An exposed β-strand edge beside a greasy groove poses a double chemical problem. A binder must satisfy the backbone hydrogen bonds of the strand and cover the neighboring nonpolar side chains, all while accommodating a rim of charged residues. The target presenting this site is DNA-damage-inducible protein I from Gammaproteobacteria. However plausible they seem, the structures and binding effects described here are computed, not measured.

Target sequence: MRVEMIVKADGLPKDKFSLIEPEIQRRLSVIDPDVRVRIRKGENNHLEIMDKSKDNREKAHEILEEMFNEADEWLYN

Starting minibinder, 81 residues: QPPNLTITARKGKRDGLPVYYADADAEEEADDDGELAAAIRAALRARGFPNVSVTIDGDDDDEELRRLAVLTLLFLLFLRR

Computed backbone of the complex, before any changes:
């Protein structure tokens, strides 16, 4: 599995931004221990998910949706 | 003044593997009357984002594209804090 996220993050502090990749890696490792996650700043907001298994992609969507809904717990605490 | 925001969800291939990706751009208008798009707009309006459109560039029945669009909106919401 490979997940790439490009963030147009003008107001997010660098110490908060650096928390995103480890959290995604930790949560998605349940599906795929070899998941590759890349988070970078860019000109546009972009989200990309690549995996040959539909079941894995569905699980990834559920995990990431929950992760962002819980942002107060891991990003803004 | 927040611009109108359009999220476009697409499916592609890279090296024979399916790739699901979404881009969020400032956009003047996109007309999208799907049930999922309407629910997302209502949720965003309740959170104070009345000018967001969702476009599915592909088959409207593709549930993965719709979920990707929802996921993209969620990450944009947490970035705006």
């Amino acid at each position: 599995m490979r997940v790439e996220m490009i963030v147009k993050a003008d107001g997010l502090p660098k110490d908060k931004f650096s928390l995103i990749e480890p959290e995604i890696q930790r949560r998605l490792s349940v599906i795929d221990p070899d998941v590759r996650v890349r988070i970078r700043k860019g000109e546009n907001n972009h989200l990309e998910i690549m995996d040959k298994s539909k079941d894995n992609r569905e699980k990834a969507h559920e995990i990431l949706e929950e992760m962002f809904n819980e942002a107060d717990e891991w990003l803004y605490n | 003044q927040p611009p109108n925001l359009t999220i476009t969800a697409r499916k592609g291939k890279r090296d024979g593997l399916p790739v699901y990706y979404a881009d969020a751009d400032a956009e003047e208008e996109a007309d999208d009357d799907g049930e999922l798009a309407a629910a997302i707009r209502a949720a965003l309006r309740a959170r104070g984002f009345p000018n967001v459109s969702v476009t599915i560039d592909g088959d409207d029945d593709d549930e993965e594209l719709r979920r990707l669009a929802v996921l993209t909106l969620l990450f944009l919401l947490f970035l705006r804090r």

In the starting model, the binder's second strand pairs with the target's edge, with binder Tyr20, Ala22 and Ala24 making backbone hydrogen bonds to target Ile49, Leu47 and Asn45. The binder's second helix lays Leu68, Leu71, Phe75 and Phe78 across a surface that includes target Leu47, Leu64 and Phe68. Salt bridges line the rim. Each round makes replacements in the parent sequence, meaning the best design so far, and is judged against it.

## Round 1: Position 68

Per the model, p.Leu68Ile probably enhances recognition of the target. On the binder's second helix, Leu68 rests against target Leu47 and His61. Isoleucine keeps both partners and also reaches target Ile49. Since the two side chains are isomers, the gain plausibly comes from a shape that better suits the space between the target's strand and helix. The variant becomes the parent sequence.

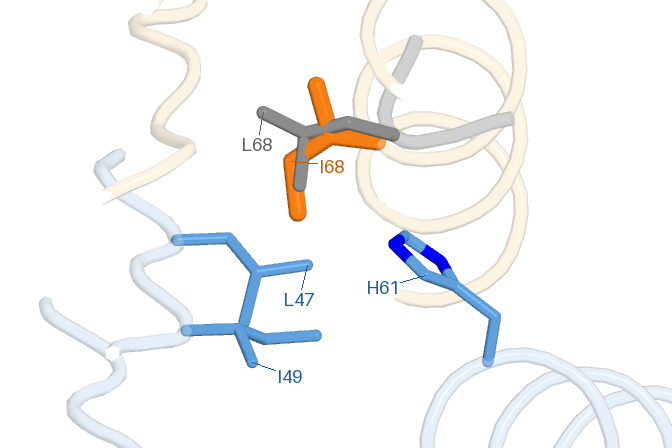
Binder p.Leu68Ile is shown with target Leu47, Ile49 and His61, with the old side chain in gray, the new one in orange and target residues in blue. Only one of the repeated predictions is pictured each time, with dashes for its possible hydrogen bonds; some don't hold up in repeat predictions, and the text doesn't count them.

## Round 2: Position 22

The replacement p.Ala22Gly is predicted to be neutral for binding. This strand residue hydrogen-bonds to target Leu47 through its backbone, which glycine does too. Nearby packing shifts, but the alanine methyl group appears dispensable. The parent sequence keeps alanine.

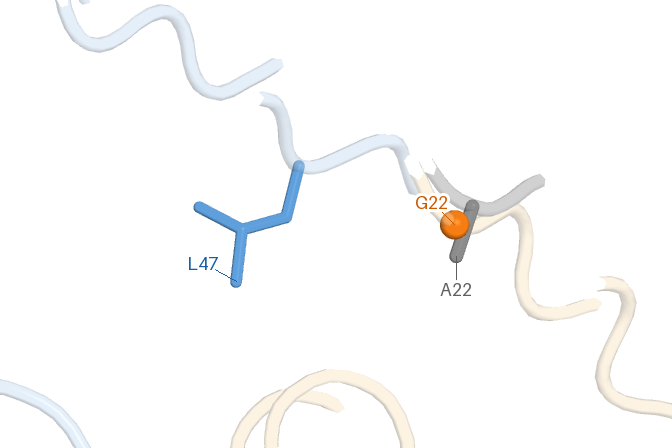
Binder p.Ala22Gly is shown beside target Leu47.

## Round 3: Positions 20, 24 and 71

In the prediction, the variant with p.Tyr20Leu, p.Ala24Ser and p.Leu71Ile looks like a far worse binder than the parent sequence. On the binder's strand, Leu20 retains tyrosine's backbone bond to target Ile49 and its contact with target Arg57, while Ser24 adds a hydrogen bond to target Asn45. On the helix, Ile71 keeps leucine's partners and adds target His61.

Binder Ile68, however, loses touch with target Ile49 and His61. That disturbance may matter, as may the missing aromatic ring beside target Arg57, but no single replacement can be blamed. None is kept.

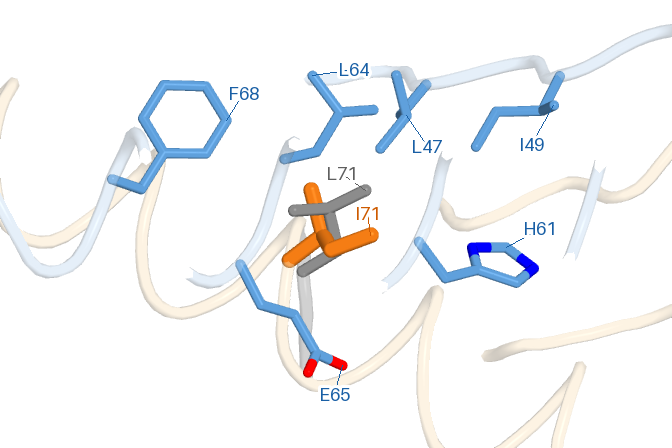
Binder p.Leu71Ile is shown among target Leu47, Ile49, His61, Leu64, Glu65 and Phe68.

## Round 4: Positions 23, 25 and 72

Built from the parent sequence, the variant with p.Asp23Thr, p.Asp25Thr and p.Thr72Gln is predicted to be the stronger binder. On the strand, binder Thr23 preserves aspartate's hydrogen bond to target His46, and Thr25 meets target Asn44, where aspartate had no steady partner. On the helix, Thr72 had leaned on target Leu47, whereas Gln72 only grazes target residues 45 to 47.

New hydrogen bonds also link the backbones of binder Pro18 and Ala22 to target Asp51 and His46, and binder Asp15 gains a salt bridge to target Arg2. Better strand pairing is a reasonable explanation, though the credit belongs to the group. All three replacements are carried forward.

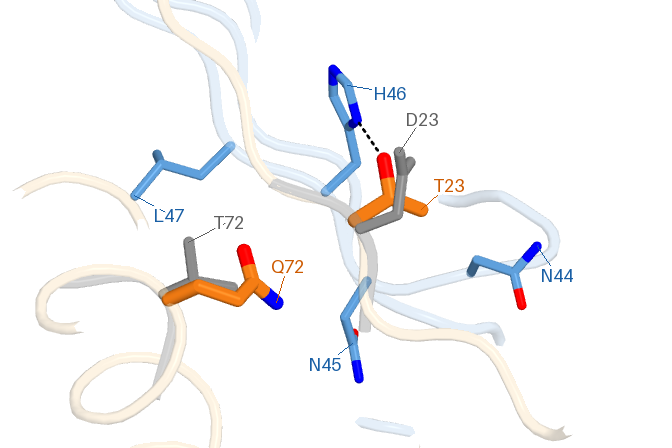
Binder p.Asp23Thr and p.Thr72Gln are shown with target Asn44, Asn45, His46 and Leu47.

## Round 5: Positions 22 and 68

One would expect the variant with p.Ala22Val and p.Ile68Ala to bind far more weakly than the parent sequence. Binder Val22 loses alanine's hydrogen bonds to target His46 and Leu47, and the backbone bonds from binder Pro18 and Tyr20 disappear too. Binder Ala68 gives up target Ile49 and scarcely reaches His61. Valine may crowd the paired strands while alanine leaves a hollow beside them, although these effects cannot be separated. The parent sequence stands.

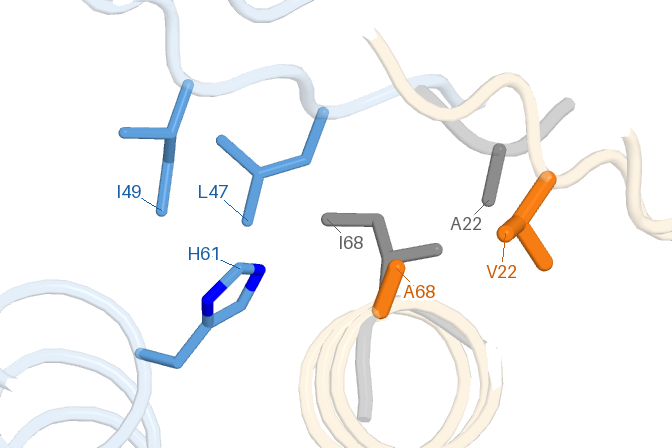
Binder p.Ala22Val and p.Ile68Ala are shown with target Leu47, Ile49 and His61.

## Round 6: Positions 67, 71 and 74

Our model estimates that p.Arg67Asn, p.Leu71Ser and p.Leu74Trp together leave binding about the same. All lie on the binder's second helix. Asn67 still touches target His61 but lacks arginine's salt bridge to target Glu65. Ser71 trades leucine's nonpolar packing for hydrogen bonds to those same target residues, and Trp74 adds target Asn69 to existing contacts with Glu65 and Phe68. Gains and losses may cancel, so this does not show that binder Leu71 is expendable alone. The set is not adopted.

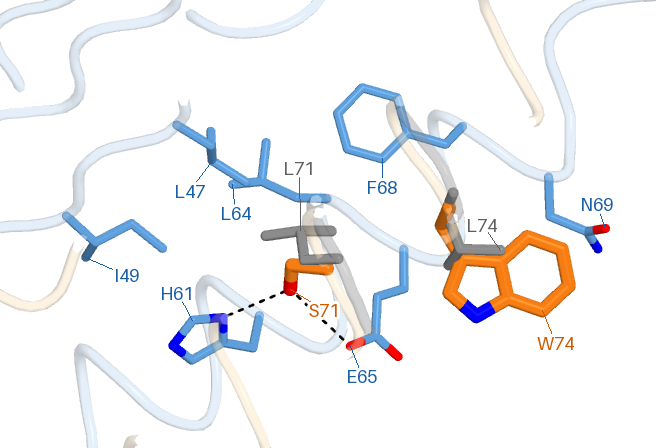
Binder p.Leu71Ser and p.Leu74Trp are shown with target residues including Leu47, His61, Leu64, Glu65, Phe68 and Asn69.

## Round 7: Position 68

According to the model, p.Ile68Phe probably leaves recognition of the target intact. The ring keeps isoleucine's contacts with target Ile49 and His61 and adds Leu47 and Glu48. The pocket seems to have room for a larger hydrophobic group without rewarding the extra bulk. Isoleucine stays.

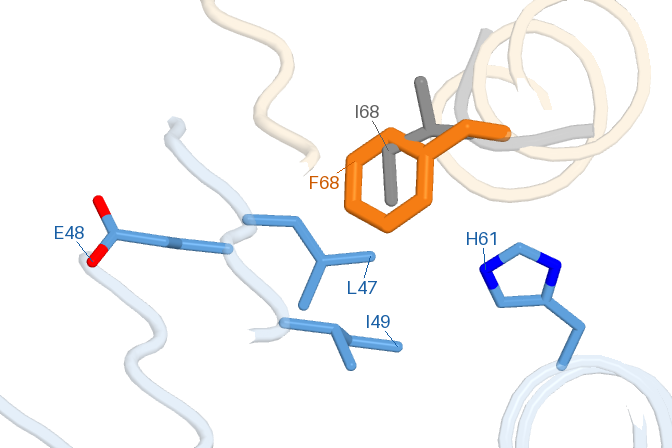
Binder p.Ile68Phe is shown with target Leu47, Glu48, Ile49 and His61.

## Round 8: Position 17

The replacement p.Leu17Trp is computed to be neutral for binding. Near the start of the binder's second strand, Leu17 lies against target Met50 and Lys52. Tryptophan covers both and also touches target Asp51. Leucine may already provide most of the useful nonpolar cover here, and it remains in the parent sequence.

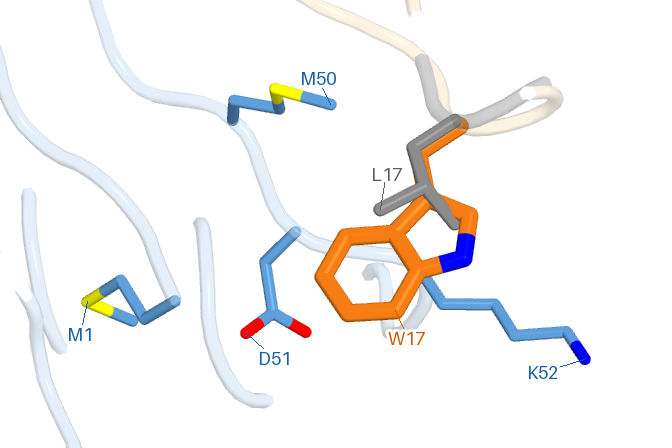
Binder p.Leu17Trp is shown with target Met1, Met50, Asp51 and Lys52.

## Round 9: Positions 17, 18 and 22

As modelled, the variant with p.Leu17His, p.Pro18Arg and p.Ala22Gly looks like a worse binder than the parent sequence. Binder His17 keeps target Lys52 but loses Met50. Arg18 merely brushes target Met50, giving up proline's backbone bond to target Asp51 and its packing against Asp51 and Lys52. Binder Gly22 retains its hydrogen bonds and was neutral alone in an earlier parent sequence, so suspicion falls on the other two replacements. The variant is set aside.

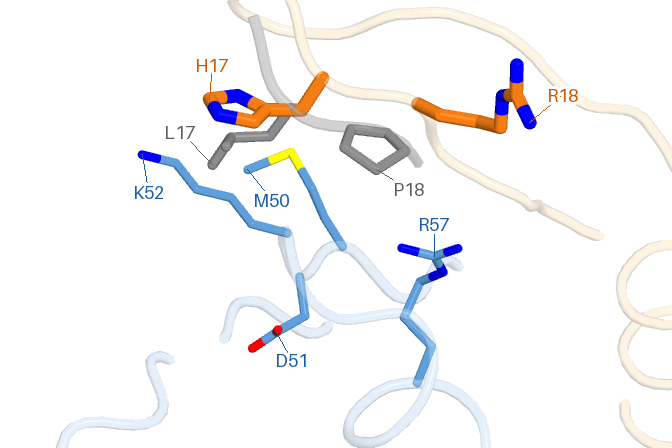
Binder p.Pro18Arg and p.Leu17His are shown with target Met50, Asp51, Lys52 and Arg57.

## Round 10: Position 81

Made from the parent sequence, the p.Arg81Glu variant is predicted to be the weaker binder. The binder's terminal Arg81 forms a salt bridge with target Asp72 and lies against target Tyr76. Glutamate loses the bridge and hardly meets the tyrosine, and binder Phe78 loses its backbone hydrogen bond to that tyrosine as well. This acidic spot on the rim appears to prefer a positive partner, and arginine is retained.

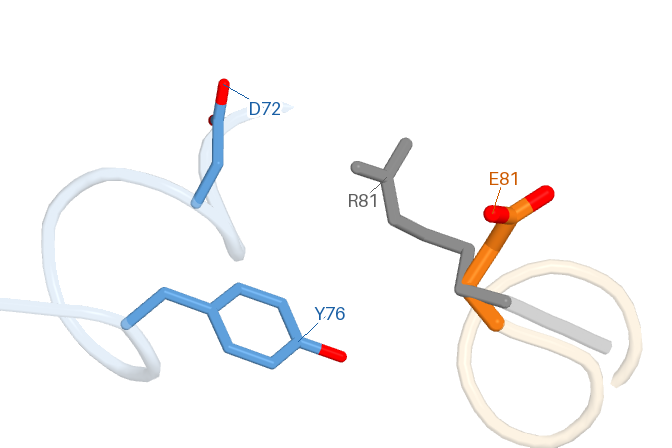
Binder p.Arg81Glu is shown with target Asp72 and Tyr76.

## Round 11: Positions 20 and 79

The variant with p.Tyr20Gly and p.Leu79Phe would be expected to bind far more weakly than the parent sequence. Binder Gly20 keeps the backbone bond to target Ile49 but has no side chain to set against target Arg57. On the helix, Phe79 extends leucine's contact with target Leu12 to include Val7, Ile20 and Phe68.

Glycine may loosen the strand, or phenylalanine may crowd its site. Round 3 also removes binder Tyr20 and fares far worse, which suggests the tyrosine matters, though neither round isolates it. The parent sequence is unchanged.

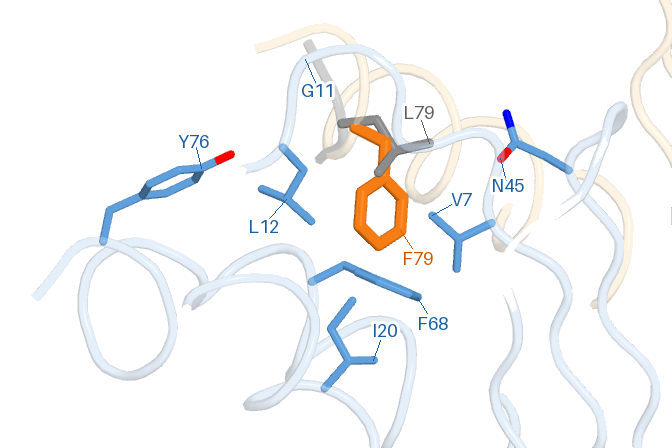
Binder p.Leu79Phe is shown with target residues including Val7, Leu12, Ile20 and Phe68.

## Round 12: Positions 26 and 67

Our model estimates that p.Ala26Pro and p.Arg67Ala together boost binding. In the loop after the binder's pairing strand, Pro26 just skims target Asn44, where alanine had no steady contact. Binder Ala67 still touches target His61 but forfeits the salt bridge to Glu65, while binder Gln72 gains a hydrogen bond to the backbone of target Asn45.

Proline may stiffen the loop, and alanine suits a helix. Exposed salt bridges are often worth little because water competes for both charges. Either replacement could be responsible, and both enter the parent sequence.

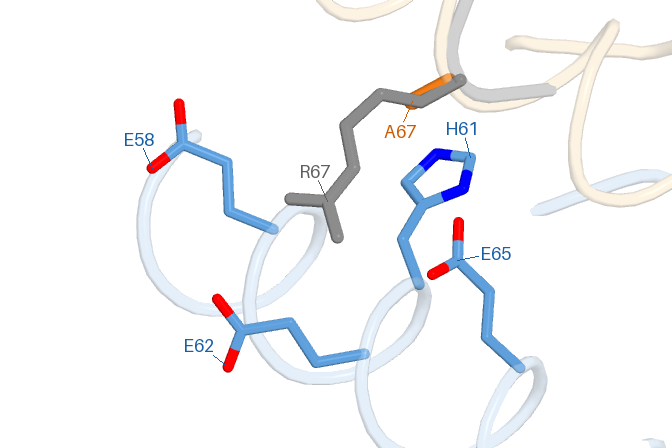
Binder p.Arg67Ala is shown with target Glu58, His61, Glu62 and Glu65.

## Round 13: Positions 53 and 57

Per the model, p.Ser53Thr with p.Asp57Glu probably impairs recognition of the target severely. Both positions lie on the binder's third strand and make no steady target contact before or after. Binder Gln72 loses its bond to target Asn45, but the contacts do not explain so large a drop. Both replacements are discarded.

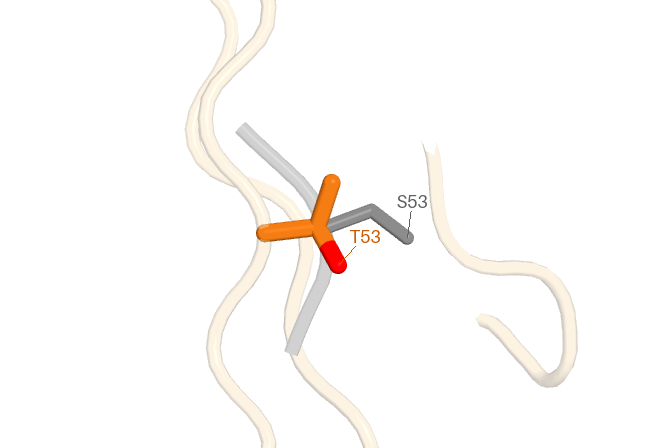
Binder p.Ser53Thr is shown, with no target residue near enough to be drawn.

## Round 14: Position 17

The replacement p.Leu17Val is predicted to be unfavorable for binding. Valine keeps leucine's contacts with target Met50 and Lys52 and adds Asp51, just as tryptophan does, so the identity of its partners does not explain the loss. Perhaps the shorter side chain covers Met50 less fully than leucine or tryptophan can. Leucine stays.

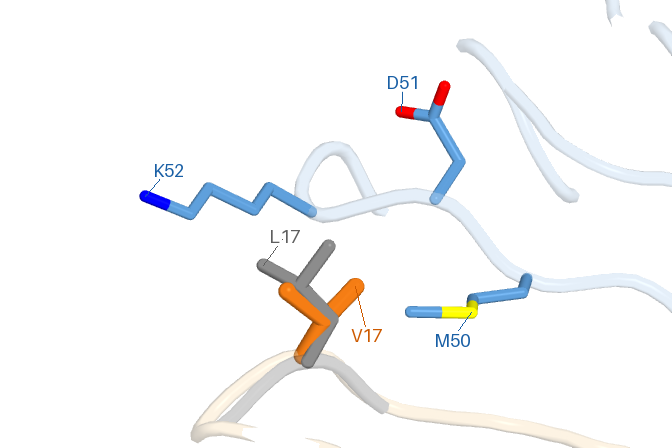
Binder p.Leu17Val is shown with target Met50, Asp51 and Lys52.

## Round 15: Position 63

In the model, the p.Glu63Asp variant looks like a worse binder than the parent sequence. On the binder's second helix, either acid sits near the like charge of target Glu58, and aspartate even gains a salt bridge to target Lys54. Elsewhere, binder Thr25 and Gln72 lose their interactions with target Asn44 and Asn45. Aspartate's lower helix propensity may outweigh the new ion pair. Glutamate is kept.

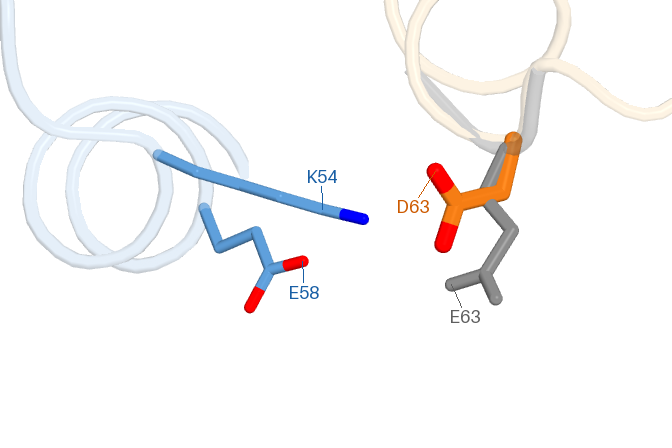
Binder p.Glu63Asp is shown with target Lys54 and Glu58.

## Round 16: Positions 19 and 23

Derived from the parent sequence, the variant with p.Val19Phe and p.Thr23Arg is computed to be the weaker binder. Binder Phe19 touches target Glu48 and Met50 as valine does, and Arg23 keeps the hydrogen bond to target His46 while also lying against it. Yet the hydrogen bonds from binder Ala22 to target His46 and from binder Gln72 to target Asn45 are lost. Added bulk at either position may shift the strand. Neither replacement is carried forward.

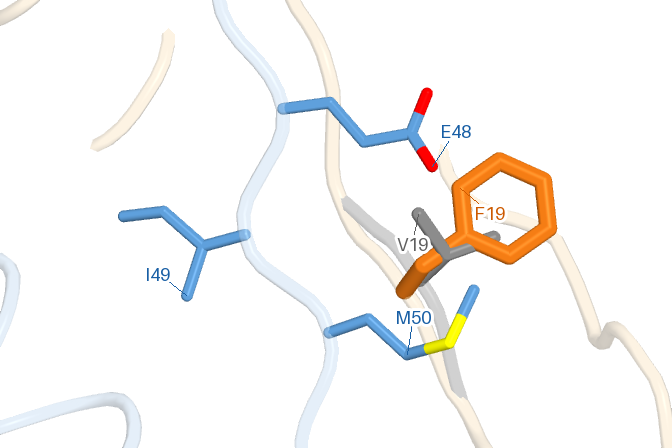
Binder p.Val19Phe is shown with target Glu48, Ile49 and Met50.

## The resulting design and what the target favors

The best design overall comes from round 12 and is predicted to bind far better than the start. It carries p.Asp23Thr, p.Asp25Thr, p.Ala26Pro, p.Arg67Ala, p.Leu68Ile and p.Thr72Gln.

Final sequence: QPPNLTITARKGKRDGLPVYYATATPEEEADDDGELAAAIRAALRARGFPNVSVTIDGDDDDEELRAIAVLQLLFLLFLRR

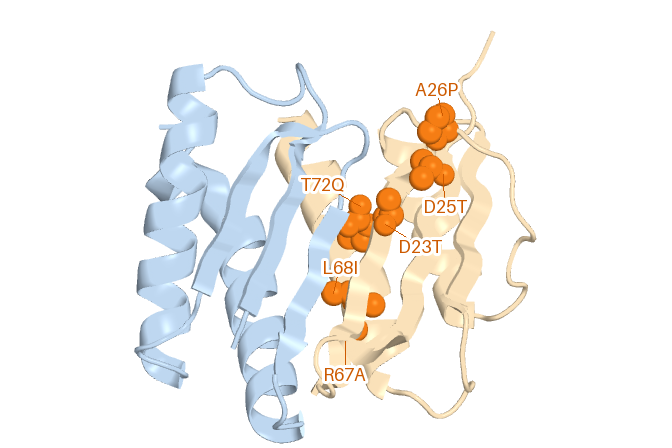
The whole final complex is shown with the target in pale blue, the binder in pale orange and the side chains that differ from the start as orange spheres.

The predictions favor a binder strand whose positions 18, 20, 22 and 24 pair with the backbone of target Asp51, Ile49, Leu47 and Asn45. Along that strand, they favor leucine or tryptophan at 17 and alanine or glycine at 22. Evidence from combined replacements also supports proline at 18, valine at 19, tyrosine at 20 and threonines at 23 and 25, followed by proline at 26.

On the binder's helix, the models favor a substantial hydrophobic residue at 68, either isoleucine or phenylalanine, reaching target Ile49. Binder Ala67 and Gln72 are each supported as part of a group. Binder Leu71, Leu74, Phe75, Phe78 and Leu79 cover the nonpolar surface around target Phe68 and Val7, although positions 75 and 78 are never varied. Arginine at binder position 81 complements target Asp72.

The predictions argue against an acid at binder position 81, valine at 17 and aspartate at 63. Less directly, they discourage extra bulk at 19, 22 or 23, alanine at 68, and even conservative changes to the third strand. Above all, they favor keeping the strands paired and the adjacent groove filled over simply adding contacts.